# Nanobody design against RsfS

The target is the ribosomal silencing factor RsfS from Candidatus Amoebophilus.

Target sequence: MPQVKRKNETKVDLVTAIVEGMQDKKAQDISVLNLKKIGSAVASYFILCTGQASTQIEAIAEGIMEAAYEKSGQRPWRKEGFANREWILLDYVDIVVHIFHRDKRDLYGLDMLWGDAEITHF

Starting nanobody, numbered sequentially along the chain: QVQLQESGGGLVQPGGSLRLSCAASGSVSSIIWTGWYRQPPGKQREWVATIFYNDIILYADSVKGRFAISRDNAKNTVYLQMNDLKPEDTAVYYCNALSLEEQSWGQGTQVTVSS

Here is the predicted structure of the unmutated complex.
Amino acid sequence: MPQVKRKNETKVDLVTAIVEGMQDKKAQDISVLNLKKIGSAVASYFILCTGQASTQIEAIAEGIMEAAYEKSGQRPWRKEGFANREWILLDYVDIVVHIFHRDKRDLYGLDMLWGDAEITHF
Amino acid sequence: QVQLQESGGGLVQPGGSLRLSCAASGSVSSIIWTGWYRQPPGKQREWVATIFYNDIILYADSVKGRFAISRDNAKNTVYLQMNDLKPEDTAVYYCNALSLEEQSWGQGTQVTVSS
Repeated sequence: MPQVKRKNETKVDLVTAIVEGMQDKKAQDISVLNLKKIGSAVASYFILCTGQASTQIEAIAEGIMEAAYEKSGQRPWRKEGFANREWILLDYVDIVVHIFHRDKRDLYGLDMLWGDAEITHF
Repeated sequence: QVQLQESGGGLVQPGGSLRLSCAASGSVSSIIWTGWYRQPPGKQREWVATIFYNDIILYADSVKGRFAISRDNAKNTVYLQMNDLKPEDTAVYYCNALSLEEQSWGQGTQVTVSS
């Protein structure tokens, strides 16, 4: 990939690439949660979004991974949830991506749990 | 499936401490987070604290600085250390585990803070 330099990656570049991948696949309710002030967490950010169908959720996950690799040279070290595609988790260590079906996002109450996080909506 | 068993509840005076335990069994590797909830007498269940698989920890404002959640992965057990207990902390405390496929609850343990 000649246009991505692995040696010059920054965390801001990866966050941006993930959000753009979400937007390219028309994910909804895109939120970046800054966790740096909440505690001694390994991850600095959660990035959340919502899809309407299992096929869209899978396409969003694939779009995220493609954008992250093209712009930052990064792949998730852990990815889960592709069997049911109702909740996909992509773990980039400092950044954890959650892609929910609308019904599951409401059921799990995740938005309420983030009350002290600095949240940016897209 | 994941099964959860709480223990460690009891009667304590204001200012005292208790440590709750939530032992998990079954499909424990699938758990994304484990949390504590409580139900005060006559009130709705409310969230207390959560620990994620990657050790992110979140607390409700009412318990910050007084409660500490932790995990011992070798024992598949999550703890809630409760310090500086107040009468308003009186509740049944429930452990909750969430995986990508299901949510599991324990049966609860009673905590009573009374003079």

All structures and binding effects here are computed estimates, and none has been tested by experiment.

## CDR3 and CDR1 around target W87

The first variant, S99D/E101A, changes two CDR3 residues that only graze the target, S99 at target W87 and E101 at target N84. Under this pair, the interface is predicted to become weaker, and the starting sequence remains the working design. The variant has no reliable pose. Moving a negative charge toward the tryptophan may be unfavorable, but the two substitutions cannot be separated.

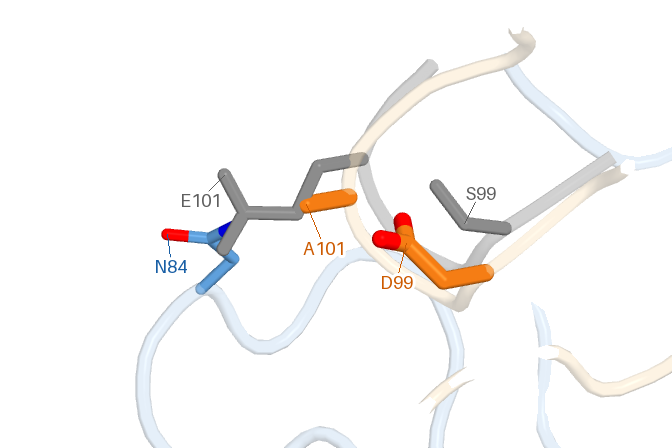
S99D/E101A near target N84, with old side chains in gray, new ones in orange and target residues in blue. In every panel, a dashed line is a polar contact in that particular model; only those that persist from model to model count as bonds in the text.

W33F shrinks a CDR1 ring that rests on target W87 and L110. The predicted affinity exceeds that of the working design, and W33F is adopted. F33 stays on target W87 and trades L110 for L113, another helix residue. The smaller ring may settle more easily between strand and helix in this background.

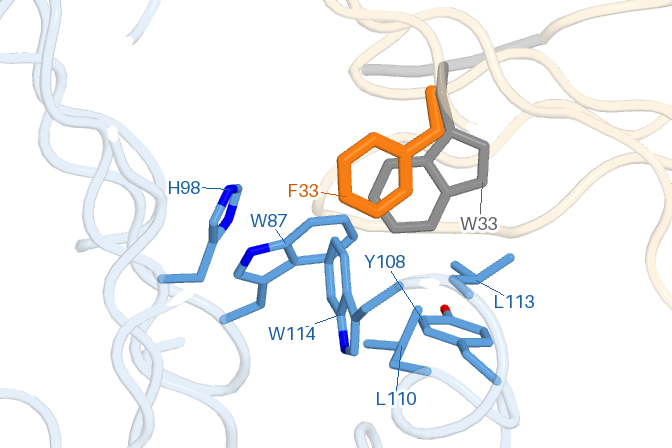
W33F among target W87, Y108, L110 and L113.

## CDR2 and CDR3 along the target's strands

Y53F removes the hydroxyl from a CDR2 tyrosine that lies against target strand residues L89 and D91 and hydrogen-bonds to D91. Predicted affinity goes down sharply, so Y53 stays. No dependable pose emerges. Phenylalanine keeps the ring but offers the carboxylate no donor, which suggests that the hydrogen bond anchors this loop.

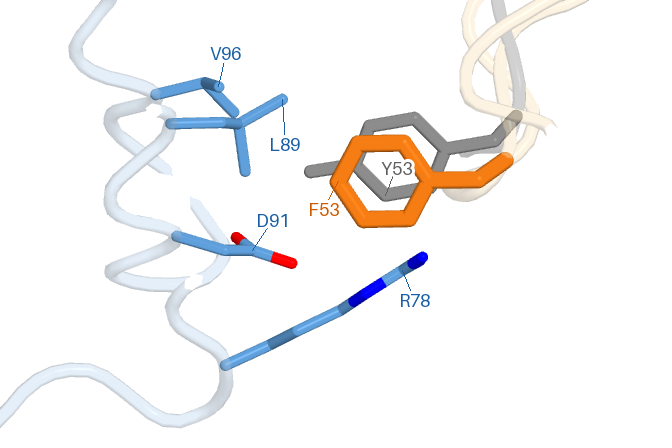
Y53F beside target R78, L89, D91 and V96.

N54G/I56E also alters CDR2, where N54 brushes target V42, A43, V93 and V96, and I56 sits against target L35, A41, A43 and F46. Of the two designs, the better predicted binder is by far the working design. The variant cannot be placed with confidence. Glutamate would bring charge into a nonpolar patch and glycine could loosen the loop, so either may be responsible.

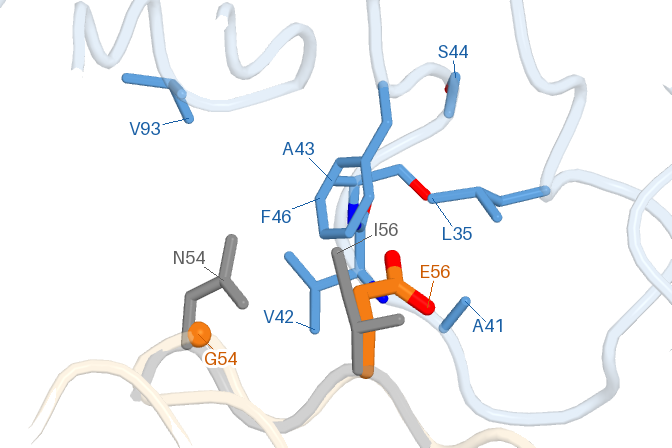
N54G/I56E overlaid on the earlier design's pose, near target L35, V42, A43 and F46.

I56V/L98V trims that same isoleucine along with CDR3 L98, which contacts target W87 and Y108. The predicted change in binding is an increase, and both substitutions carry forward. V56 keeps target L35 and F46 but leaves the two alanines, while V98 keeps both aromatic partners. The contacts do not explain the gain, though compact nonpolar side chains appear sufficient at both sites.

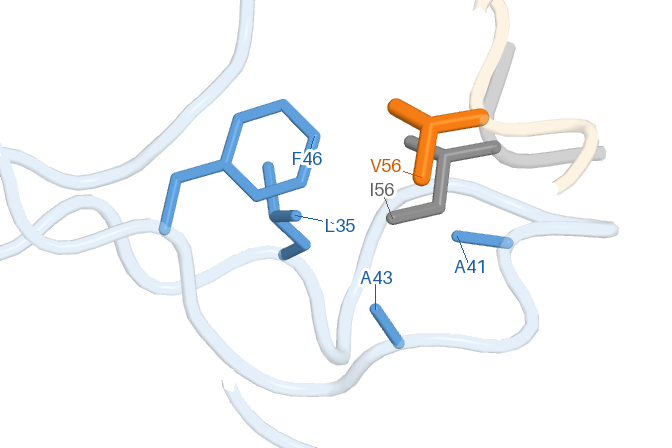
I56V with target L35, A41, A43 and F46.

F52S/Y53L/V98W/S99I spans two loops. In CDR2, F52 lies on target F46 and W114, and Y53 bonds to target D91. In CDR3, V98 meets target W87 and Y108, which S99 only skims. The modeled interface becomes much weaker, and the variant is dropped. Its pose is uncertain. Losing the Y53 hydroxyl could suffice, as Y53F shows, but removing the F52 ring or crowding position 98 may add to the cost.

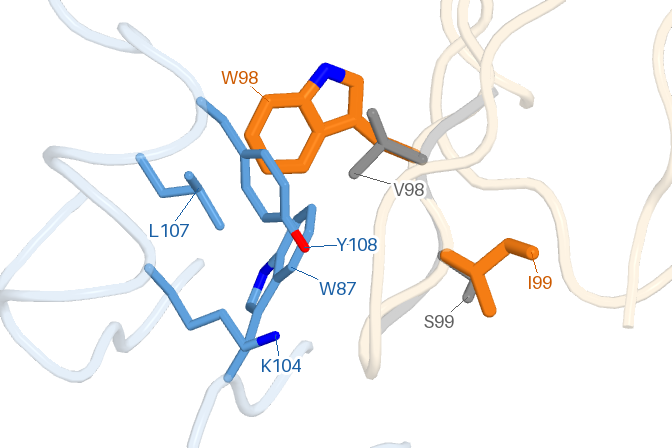
V98W and S99I overlaid on the earlier design's pose, near target W87, L107 and Y108.

## Position 58 and the rim of the interface

L58V shortens a CDR2 residue that contacts target L113 and W114. The predicted affinity roughly equals that of the working design, so L58 stays for now. V58 reaches only target L113, suggesting that this position can give up some packing at little cost.

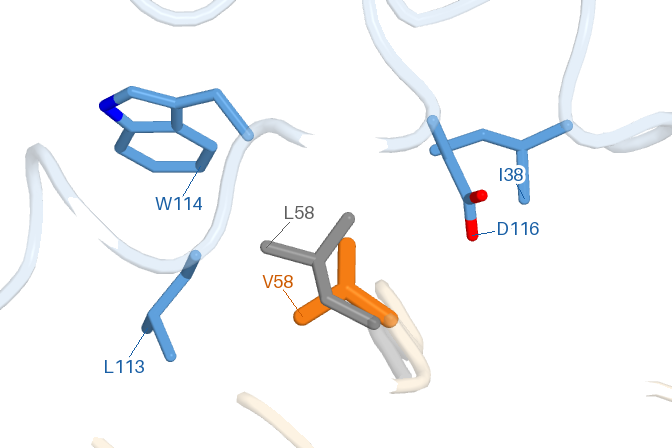
L58V near target I38, L113 and W114.

S30F/L58M/S99M/L100I changes all three CDRs. S30 has no steady partner, L58 contacts target L113 and W114, S99 skims target W87 and Y108, and L100 rests on target E80 and W87. Predicted affinity goes up, and this becomes the working design. F30 now lies against target R78 and E80, and M58 adds target I38, while M99 and I100 keep their predecessors' contacts. More buried surface could explain the gain, but no single substitution can be credited.

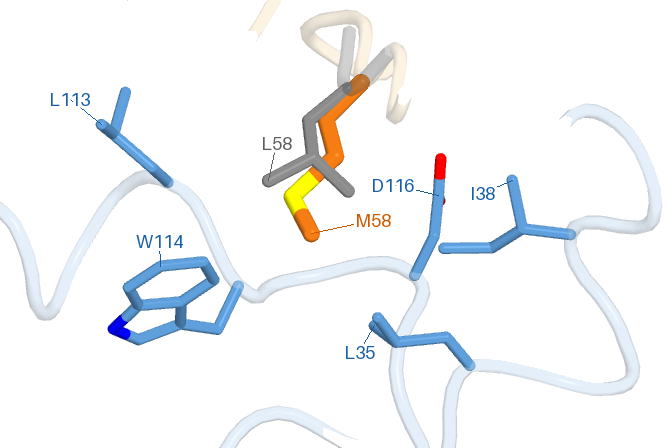
L58M with target L35, I38, L113 and W114.

M58V shortens the methionine that spans target I38, L113 and W114. Neither design is clearly the better predicted binder, and M58 remains. V58 holds only target W114. Elsewhere F52 gains target L110, while F33, V56 and Q103 lose target L113, A41 and Y108, respectively. Methionine's extra reach therefore seems dispensable.

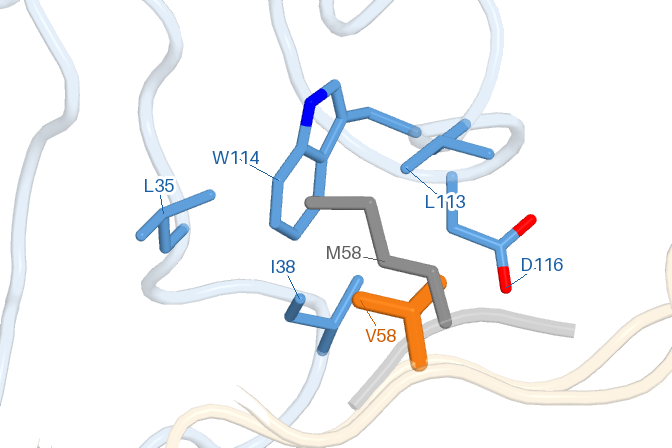
M58V facing target I38, L113 and W114.

N54L/M99I replaces two lightly engaged residues, N54 near target A41, V42, A43, F46 and V96, and M99 near target W87 and Y108. The computed change in binding is a large decrease, and neither substitution is kept. L54 packs against target A43 and forms a backbone-to-backbone hydrogen bond with target V42, while I99 has no steady contact. F33 gains target W87 but loses L113. These contacts do not account for so large a drop; asparagine may help shape CDR2, or isoleucine may distort CDR3.

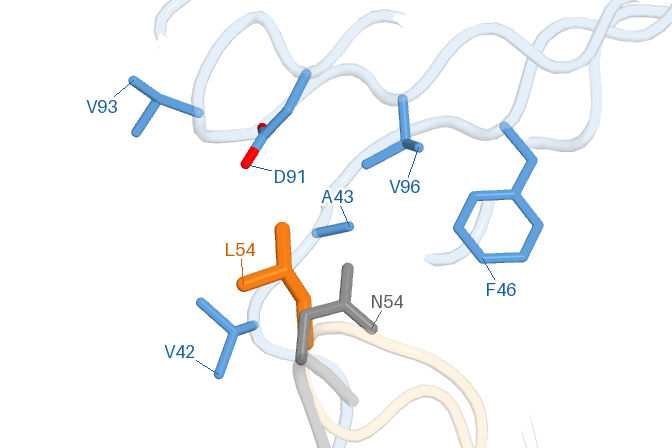
N54L beside target V42, A43, F46 and V96.

## The face toward target Y108 to W114

I32F/F33S/Y59H/E102Q shifts the CDR1 ring by one position and alters two peripheral residues. I32 contacts target W87 and L89, and F33 contacts target L110 and L113. Y59 in CDR2 grazes target D116, and E102 in CDR3 grazes target Y108. The interface is predicted to become far weaker, so the working design stands. F32 adds target H98 and L110, but S33, H59 and Q102 have no steady partners, and V56 leaves target L35 and F46. Despite new hydrogen bonds from CDR3 to target L107 and Y108, the rearranged face probably cannot make up for the ring lost at 33.

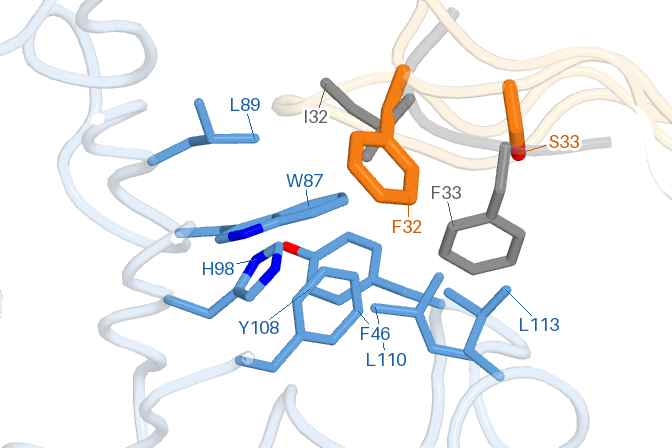
I32F and F33S among target W87, L89, H98, L110 and L113.

F30Q/E101S replaces the ring lying on target R78 and E80 and a glutamate that now hydrogen-bonds to target N84. The expected affinity about matches that of the working design, which is retained. Q30 has no steady contact and S101 only brushes target N84, while Y53 picks up target R78. Both original contacts appear optional, perhaps because they lie at the edge of the site.

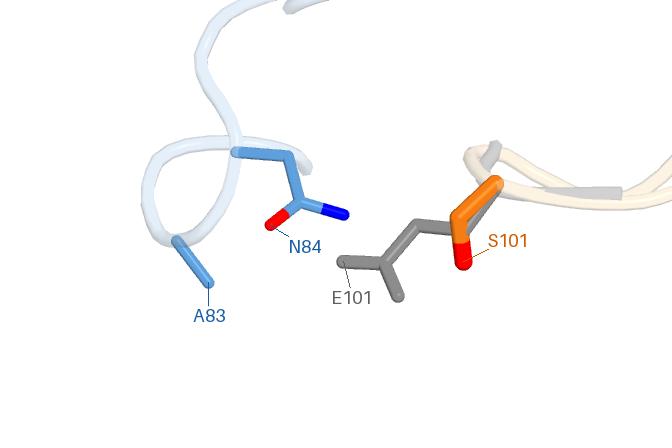
E101S next to target A83 and N84.

M58V/Q103S again shortens the methionine on target I38, L113 and W114, this time together with a CDR3 glutamine that rests on target Y108. Predicted affinity rises, and both substitutions are adopted. V58 keeps target L113 and W114, and S103 only grazes target Y108. F33 moves from target L113 to Y108, F52 gains target L110, V56 gains target W114, and framework D61 no longer sits near the like charge of target D116. M58V alone made little difference, so Q103S or the combination is the likely cause, possibly by making room for F33.

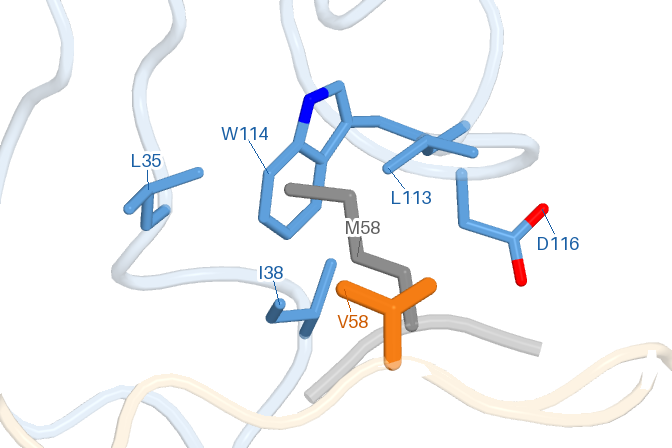
M58V with target I38, L113, W114 and D116.

F52W/S103F enlarges that serine beside target Y108 and the CDR2 ring nestled among target F46, L110, L113 and W114. The working design is the better predicted binder by a wide margin and is kept. W52 gains target H98 but loses W114, V56 loses target L35 and W114, and F103 still only skims target Y108. The larger indole may push CDR2 out of place, although a cost from F103 cannot be excluded.

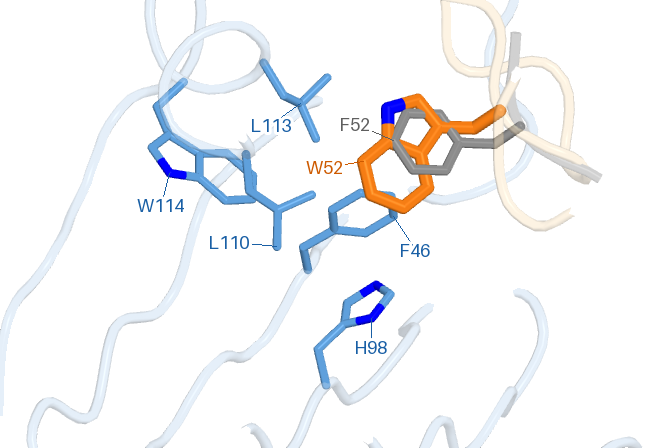
F52W among target F46, H98, L110, L113 and W114.

F33W/V98I enlarges two residues that share target W87 and Y108, with F33 also contacting target L110. The predicted change in binding is essentially none, so F33 and V98 remain. W33 trades target W87 for M112, and I98 keeps both partners. Framework W47 shifts from target L113 to M112, while F52 and V56 lose target W114. Either ring seems workable at 33 in this setting, so the earlier advantage of phenylalanine may depend on its neighbors.

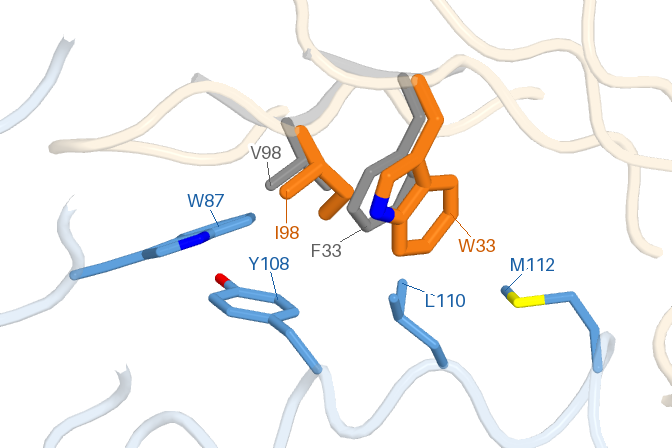
F33W/V98I with target W87, Y108, L110 and M112.

## CDR2 between target D91 and S40

Y53D/D55R replaces the tyrosine that packs on target L89 and bonds to target D91, plus an aspartate that grazes target S40. The modeled interface becomes much weaker, and the variant is set aside. D53 forms a salt bridge with target R78, R55 brushes target S40, A41 and V42, and F30 loses target R78 and E80. The salt bridge apparently cannot replace the tyrosine's packing and hydrogen bond, and aspartate may also be repelled by target D91.

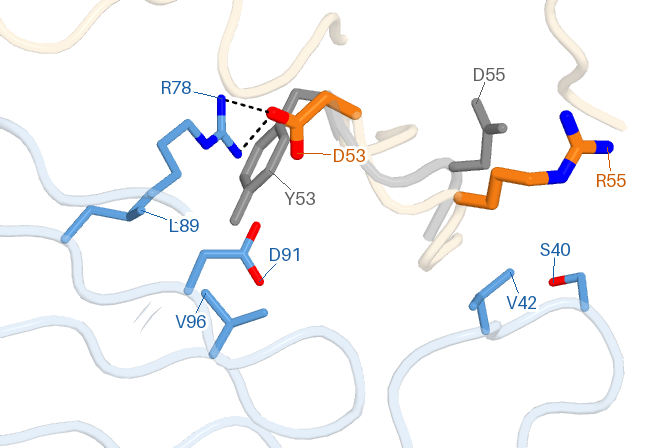
Y53D/D55R near target S40, R78, L89 and D91.

Y53D/D55N makes the same change opposite target L89 and D91, with a neutral amide replacing the aspartate near target S40. The predicted affinity trails far behind that of the working design, which is unchanged. D53 again pairs with target R78, and F30 again loses its partners. New backbone hydrogen bonds link N55 to target S40 and N54 to target V42. A large drop with two such different residues at 55 points to Y53D as the shared cause.

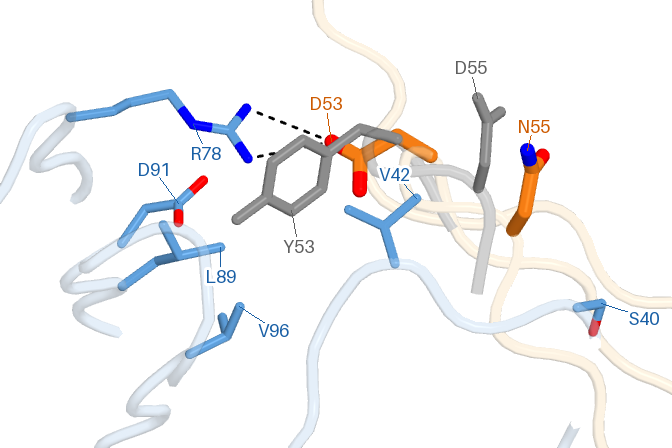
Y53D/D55N near target S40, V42, R78 and D91.

## The whole interface

The best design overall carries S30F/W33F/I56V/L58V/L98V/S99M/L100I/Q103S. It is predicted to bind far better than the starting nanobody, and its interface is modeled with confidence.

Final sequence: QVQLQESGGGLVQPGGSLRLSCAASGSVSFIIFTGWYRQPPGKQREWVATIFYNDVIVYADSVKGRFAISRDNAKNTVYLQMNDLKPEDTAVYYCNAVMIEESSWGQGTQVTVSS

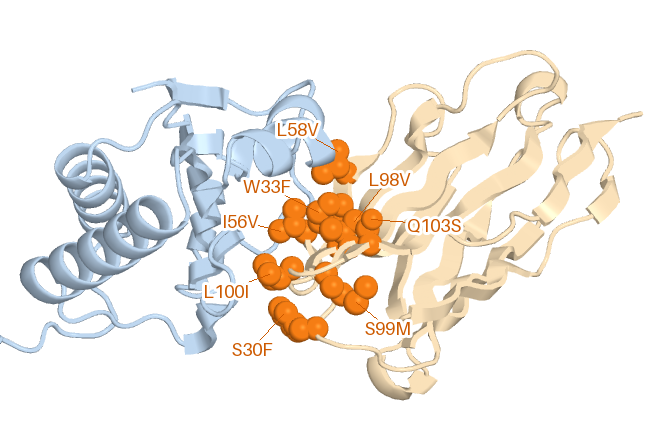
The final complex, with the target in pale blue, the binder in pale orange and side chains that differ from the start as orange spheres.

The predictions favor a mostly nonpolar binding face with one key hydrogen bond, from binder Y53 to target D91. Every variant lacking that tyrosine fares much worse, even when only its hydroxyl is removed. They also favor aromatic rings against the target's helical residues, with phenylalanine at 52 among target F46, L110, L113 and W114, and phenylalanine or tryptophan at 33 against target Y108 and L110.

Around these rings, the models favor modest aliphatic side chains. Binder I32, V98 and I100 surround target W87, V56 covers target L35 and F46, and V58 meets target L113 and W114, with framework W47 also on L113. A small residue at 103 appears helpful alongside V58, whereas the contacts of F30 and E101 seem optional.

The predictions argue most clearly against replacing Y53. With less certainty, since these substitutions occur only in combinations, they also disfavor acidic residues at 56 or 99, isoleucine at 99, replacing N54, serine at 33, and either serine or tryptophan at 52. New salt bridges and backbone hydrogen bonds do not rescue predicted binding in variants that lose Y53 or the ring at 33.